# A minibinder on the sheet edge of an LpdD-like protein

A methionine sat midway along an edge strand of the target, an LpdD-like chaperone-like domain-containing protein. The starting minibinder laid a helix over it and paired a strand alongside. Nothing here was measured: structures and binding effects alike were computed.

Target sequence: MSTYDLKSIRLEIIEAGVDKVFLVTGGQAHIGAVSTFYVEQERVSGMTVHIPGHKEQELCERLARKAALQLKVTVTVIMGIHFDSITRMQIDEIVHTAEKLMDEQLSRAPEQTQLSEELQEEQPI

Starting binder: SIEYIFSDENYALALEERRRLKDEADDGDDDDARRLFRLFGTMMAVAEILYKANGKPPVTLTVHRQ

The predicted pose of the binder on its target:
Amino acid sequence: MSTYDLKSIRLEIIEAGVDKVFLVTGGQAHIGAVSTFYVEQERVSGMTVHIPGHKEQELCERLARKAALQLKVTVTVIMGIHFDSITRMQIDEIVHTAEKLMDEQLSRAPEQTQLSEELQEEQPI
Amino acid sequence: SIEYIFSDENYALALEERRRLKDEADDGDDDDARRLFRLFGTMMAVAEILYKANGKPPVTLTVHRQ
Repeated sequence: MSTYDLKSIRLEIIEAGVDKVFLVTGGQAHIGAVSTFYVEQERVSGMTVHIPGHKEQELCERLARKAALQLKVTVTVIMGIHFDSITRMQIDEIVHTAEKLMDEQLSRAPEQTQLSEELQEEQPI
Repeated sequence: SIEYIFSDENYALALEERRRLKDEADDGDDDDARRLFRLFGTMMAVAEILYKANGKPPVTLTVHRQ
């Protein structure tokens, strides 16, 4: 049983060279979506794998797309957020919390943009 | 966007799409097509892992090409 608790929502960063992996979990986490996006000349492309009955697909894609566009590197988001018997309002709170965590992380990245921009331009897949 | 549902029947369709991406990458010397081809293979592997780990549900692979 996984009781609703927004404080259990976490975002962890795994560096793979210049690429980023974000593991976003909450509650009794079970991976429901994996999304990878990359940017080519201001265009974003990618792919998502998701399990039916999980609502993480759209959120996972949105976070991966946003981070890839801002960081200009390949970004993978791995997402598993599960709470029992949640309402529509609680779903909205979960989404807002996950987006806030990503926004906070991305605002820290611009403080180091000068060095990161030079390194990121050499990121082939 | 294009969706593939991972199952025995749709797996063959996913393999055909991967083959088309490889041909597109090879024929046009297209870097975006090559990146998509490589990613498609990786994401198929991810889908297979989730499929087996979760009791073989229909796993969806969605392709976003801009």

Swapped residues always belong to the binder, and the residues they touch belong to the target unless stated otherwise.

## The helix face and paired strand

The first trial combined V46E, T62N and Q66V. Val46 had rested on Val34 and Val49, Thr62 had paired backbones with Thr48, and Gln66 had hydrogen-bonded to Arg43 and Ser45. With these swaps, the binder was predicted to hold the target far less firmly. No reliable pose emerged. A carboxylate against two valines was one plausible cause.

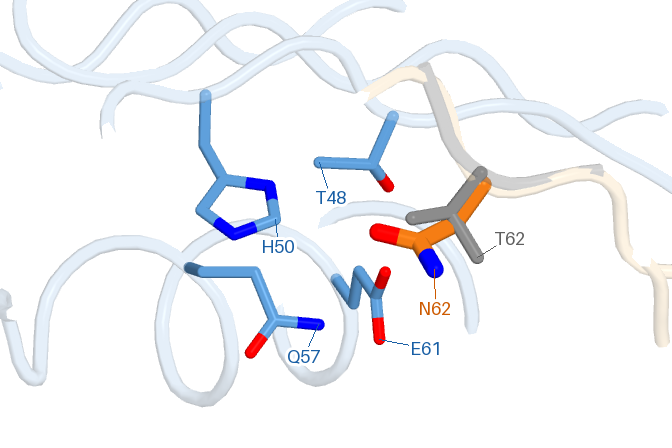
T62N near target Thr48, His50, Gln57 and Glu61, with the old side chain gray, the new one orange and the target blue. Throughout, dashed lines are the polar contacts of just the one model drawn; some don't hold up in repeat predictions, and the text doesn't count them.

L39V shortened a leucine that lay across Thr36, Tyr38, Gly46 and Met47. The modelled binder bound about equally well. Valine gave up only Gly46, apparently a dispensable contact, but the swap was not kept.

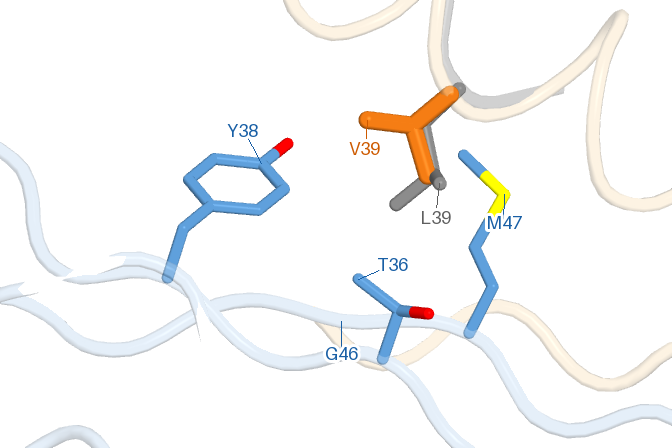
L39V beside target Thr36, Tyr38, Gly46 and Met47.

A47Y and L61I changed two residues touching Val49, with Leu61 also meeting Met47. Predicted affinity fell far below that of the starting design, and the complex could not be placed with confidence. A tyrosine ring may not have fitted the alanine's space.

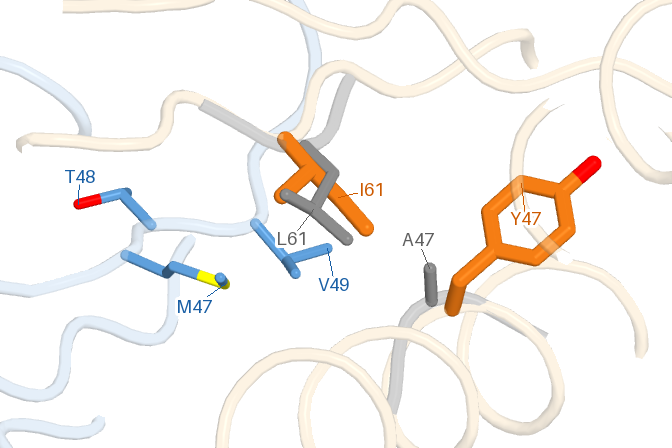
L61I and A47Y with target Met47, Thr48 and Val49.

R35M came with V59W. Arg35 had leaned on Tyr38 and formed a salt bridge with Glu40, while Val59 grazed Val49, His50 and Pro52. The prediction, in short, was worse binding. Met35 kept only Tyr38, Trp59 gained no real packing, and binder Val46 left Val49. Either swap could have been responsible.

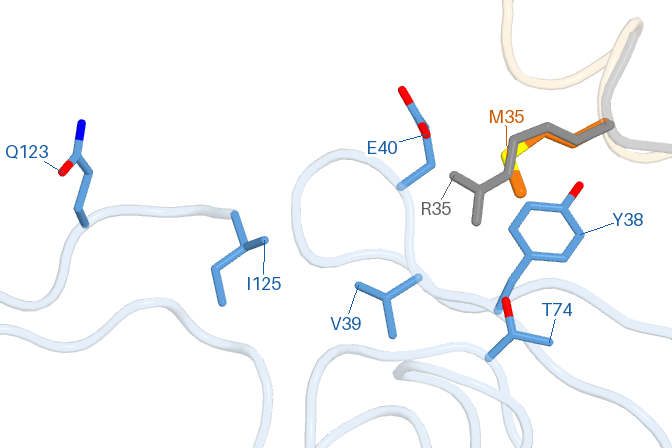
R35M near target Tyr38, Glu40 and Thr74.

V46K alone replaced the valine resting on Val34 and Val49. What followed for computed binding was impairment. Lysine kept Val34 but lost Val49, although binder Leu50 picked it up. As with the earlier glutamate, a charge probably suited this greasy patch poorly.

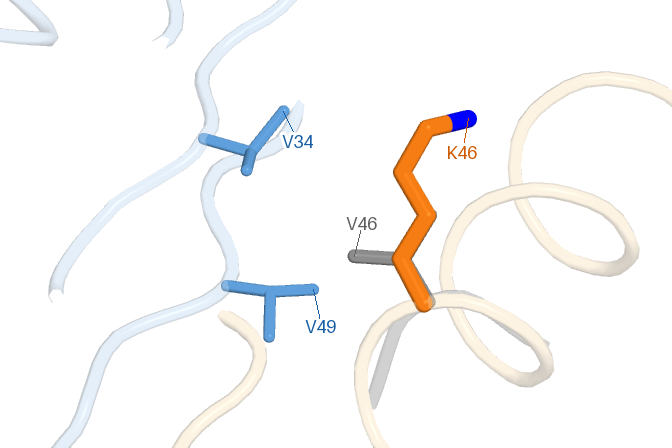
V46K against target Val34 and Val49.

## The tail and the central contacts

R65A and Q66H altered the tail, where Arg65 brushed Ser45 and Gln66 touched Arg43, Val44 and Ser45. The pair was predicted to leave the binder about equally potent. His66 merely skimmed those residues and lost the hydrogen bonds, suggesting that they mattered little.

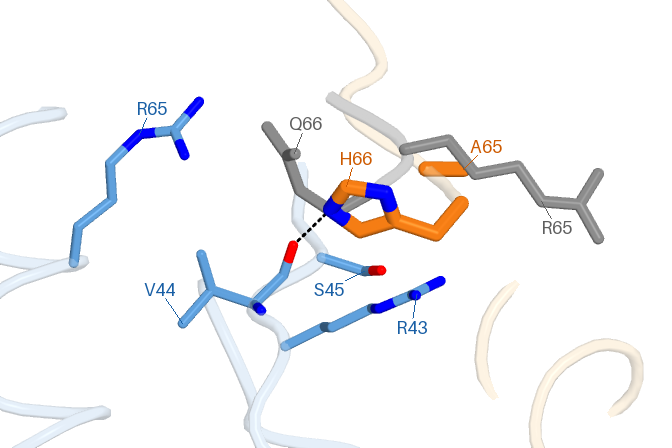
Q66H and R65A near target Arg43, Val44 and Ser45.

A47M, V59L and L61S came next. Ala47 had touched Val49, Val59 had grazed the stretch from Val49 to Pro52, and Leu61 had covered Met47 and Val49. The variant was predicted to grip far less firmly, with no dependable pose. Crowding at binder position 47 or lost hydrophobic bulk at 61 could explain it.

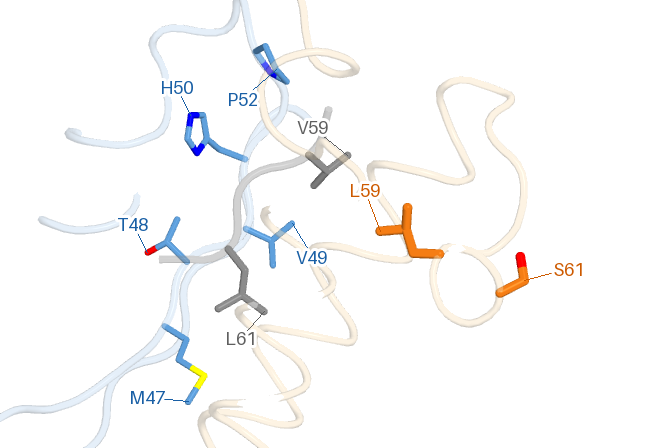
L61S and V59L, overlaid on the earlier pose, with target Met47, Val49, His50 and Pro52.

L39F and F40Y enlarged two residues on Met47, with Leu39 also reaching Thr36, Tyr38 and Gly46. The binder was expected to bind much worse, and no convincing complex formed. An extra ring or a buried hydroxyl may have disrupted the fit.

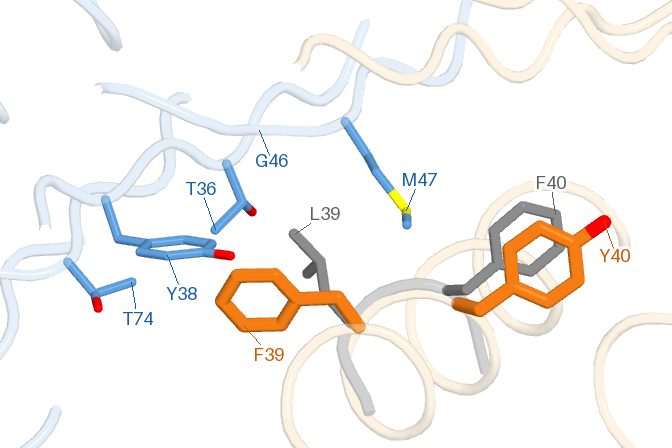
L39F and F40Y around target Thr36, Tyr38 and Met47.

## The rim at either end of the edge strand

D32H and L36Q replaced an aspartate hydrogen-bonded to Tyr38 and a leucine lying on Tyr38 and Met47. Predicted affinity increased, making this the best design so far. His32 hydrogen-bonded to Glu40 and Arg43, Gln36 took over the bond to Tyr38, and binder His64 gained contacts with Met47 and Thr48. Together the swaps probably suited this polar rim better, and they removed a negative charge near Glu40.

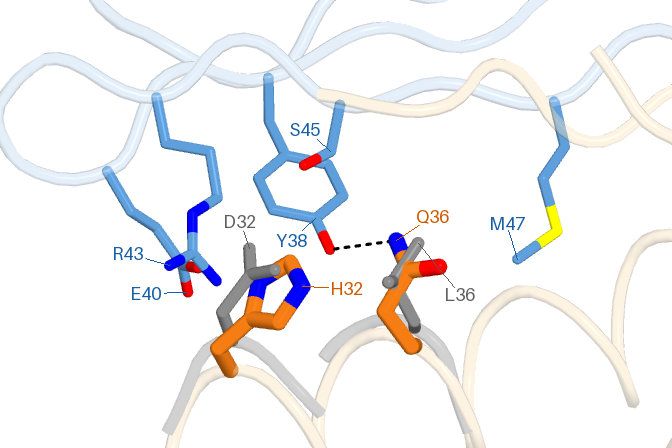
D32H and L36Q with target Tyr38, Glu40, Arg43 and Met47.

T60I changed a strand residue that lay against His50 and paired with its backbone. Better binding was predicted, and the swap was carried forward. Isoleucine kept both contacts and also reached Pro52. It likely added hydrophobic cover while keeping the β-branching that strands favor.

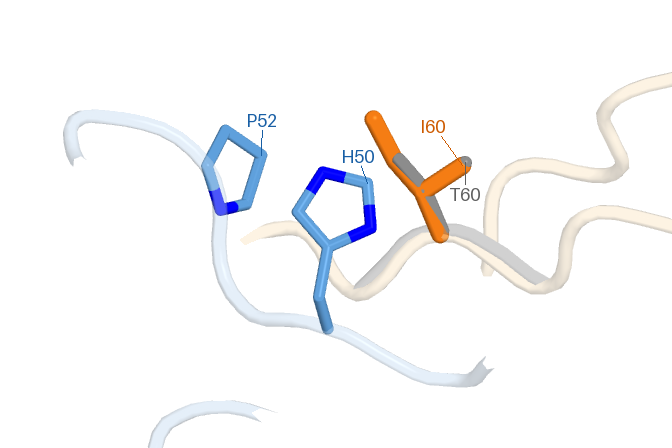
T60I beside target His50 and Pro52.

D31H replaced an aspartate that only brushed Glu40. There was essentially no net effect on modelled binding. Histidine stayed just as peripheral, and the swap was dropped.

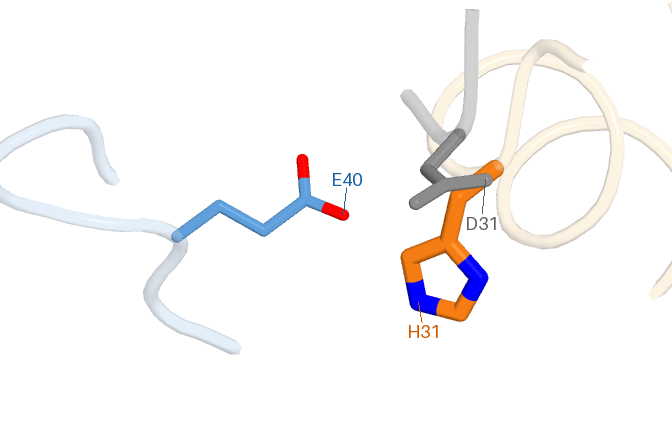
D31H near target Glu40.

D31K, Q36W and I60S changed that same aspartate, the glutamine bonded to Tyr38 and the isoleucine on His50 and Pro52. The variant was predicted to be about as potent as the best design so far, which stood. Lys31 made no lasting contact, Trp36 spread over Tyr38, Ser45, Gly46 and Met47, and Ser60 lost Pro52. Gains and losses may have cancelled.

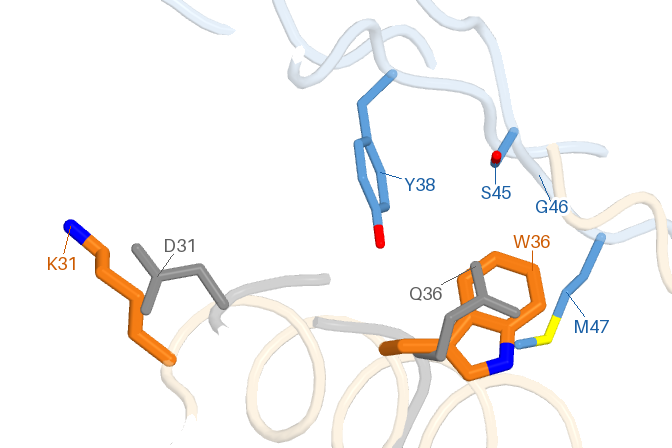
Q36W and D31K with target Tyr38, Ser45, Gly46 and Met47.

## The strand and the helix above it

D27A, F37Y and L61I were tried together. Binder Asp27 and Phe37 had no persistent target contact, while Leu61 covered Met47 and Val49. The modelled binder held the target more firmly, and all three swaps were kept. Ala27 and Tyr37 remained off the interface, Ile61 only grazed Thr48 and Val49, and binder Met43 shifted from Val34 and Thr48 toward Thr36. These contacts did not explain the gain. Still, isoleucine's acceptance here cast suspicion on A47Y in their earlier pairing.

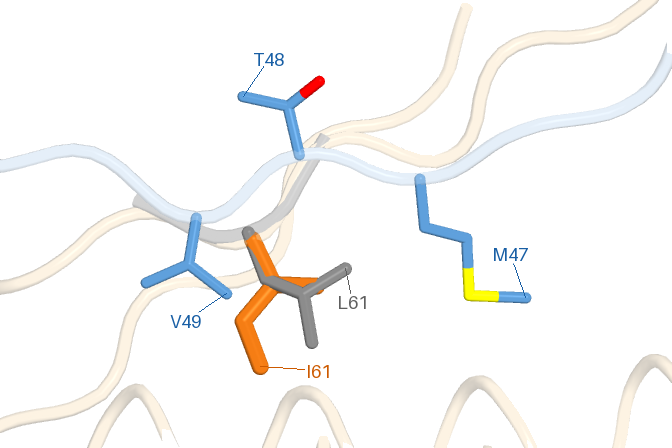
L61I beside target Met47, Thr48 and Val49.

I61L restored the leucine where isoleucine had grazed Thr48 and Val49, while V63T changed a valine on Met47. Binding was predicted to be far worse. The strand apparently slipped by one residue: Leu61 now paired with Thr48, Thr63 paired with Gly46, and binder Ile60 lost its backbone bond to His50. Since leucine had sat in register before, the more polar threonine was the likelier cause.

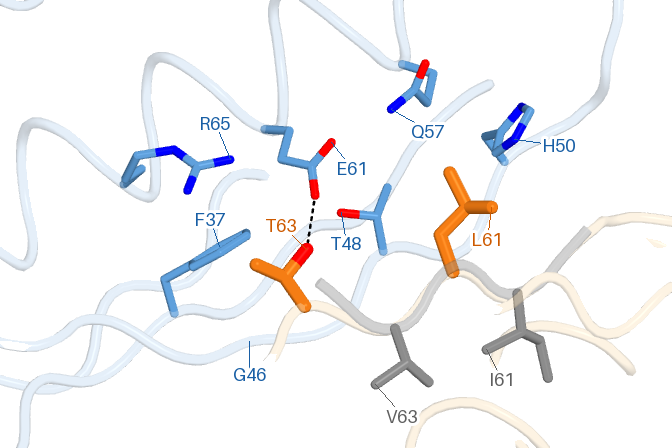
V63T and I61L, with the old binder overlaid on the new pose, near target Phe37, Gly46, Thr48, His50 and Glu61.

L39V returned with V59T and H64W. Leu39 had touched Thr36, Tyr38 and Met47, Val59 had brushed the edge strand, and His64 had lain on Phe37 and paired with Gly46. Computed affinity decreased sharply. Val39 and Trp64 kept those contacts, Trp64 added Glu61, and Thr59 stayed marginal, but binder Arg35 and Gln36 lost hydrogen bonds to Thr74 and Tyr38. L39V alone had been neutral, which pointed toward the other swaps, though the contacts gave no clear reason.

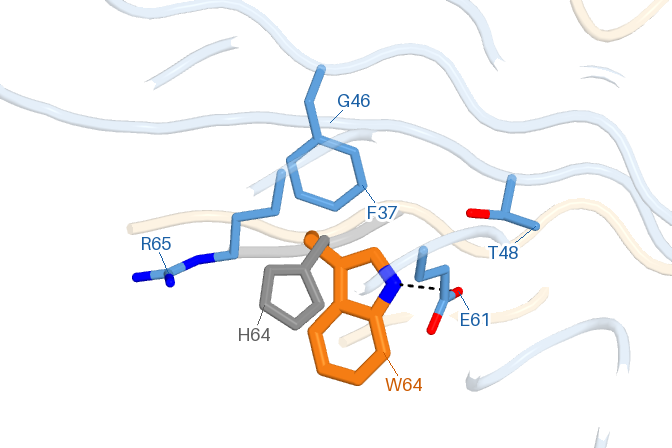
H64W near target Phe37, Gly46 and Glu61.

## Around the target's Met47 and Tyr38

F40M, M43Q and Q66W replaced the phenylalanine on Met47, the methionine spanning Thr36, Met47 and Val49, and the glutamine on Arg43 and Val44. The predicted result was much weaker binding. Met40 kept Met47, Trp66 met Arg43 and Ser45, and Gln43 lost Thr36 while hydrogen-bonding to the Val49 backbone. That bond may not have repaid burying an amide, although no swap was isolated.

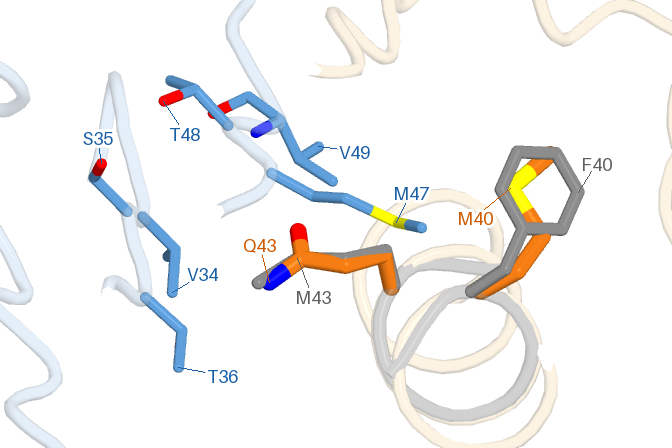
M43Q and F40M with target Val34, Thr36, Met47 and Val49.

R35I and F40W changed the arginine touching Tyr38, Glu40 and Thr74 and the phenylalanine on Met47. Predicted binding was essentially unaffected, so neither was kept. Ile35 retained only Tyr38, and Trp40 stayed on Met47. The salt bridge was either dispensable or compensated, so its loss need not have explained the earlier R35M and V59W result.

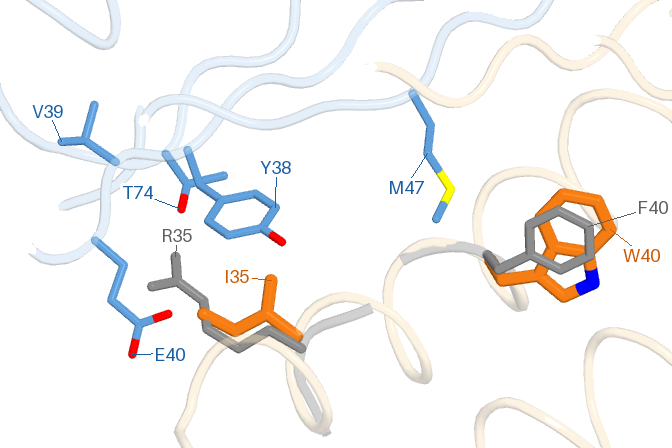
R35I and F40W near target Tyr38, Glu40, Met47 and Thr74.

## What this target wants

The best design overall carried D27A, D32H, L36Q, F37Y, T60I and L61I. It was predicted to bind far better than the start, with a confidently modelled interface.

Final binder: SIEYIFSDENYALALEERRRLKDEADAGDDDHARRQYRLFGTMMAVAEILYKANGKPPVIITVHRQ

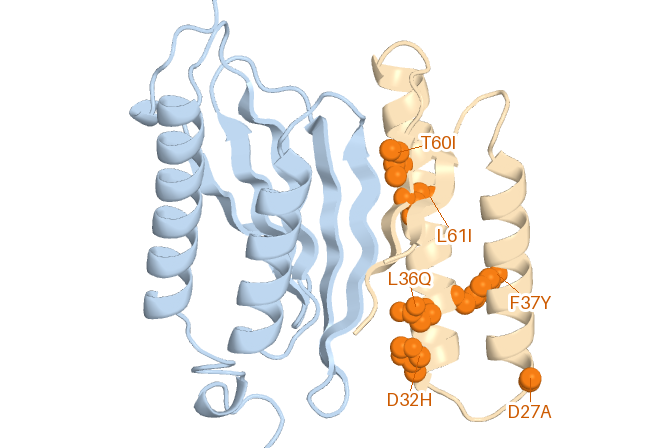
The final complex, with the target pale blue, the binder pale orange and the changed side chains as orange spheres.

The predictions favored a strand held in register, with binder positions 60, 62 and 64 pairing to target His50, Thr48 and Gly46. Isoleucine suited 60, where it reached Pro52, and hydrophobic residues suited 61 and 63. On the helix, they favored nonpolar side chains at binder 39, 40, 43 and 46, covering target Val34, Thr36, Met47 and Val49. At the rim, His32 and Gln36 together suited target Glu40 and Tyr38, while binder 31, 65 and 66 looked permissive.

The clearest thing to avoid was a charge at binder 46. Evidence from combined swaps also argued against bulk at 47, enlarging 39 and 40 together, and polar residues at 43, 61 or 63.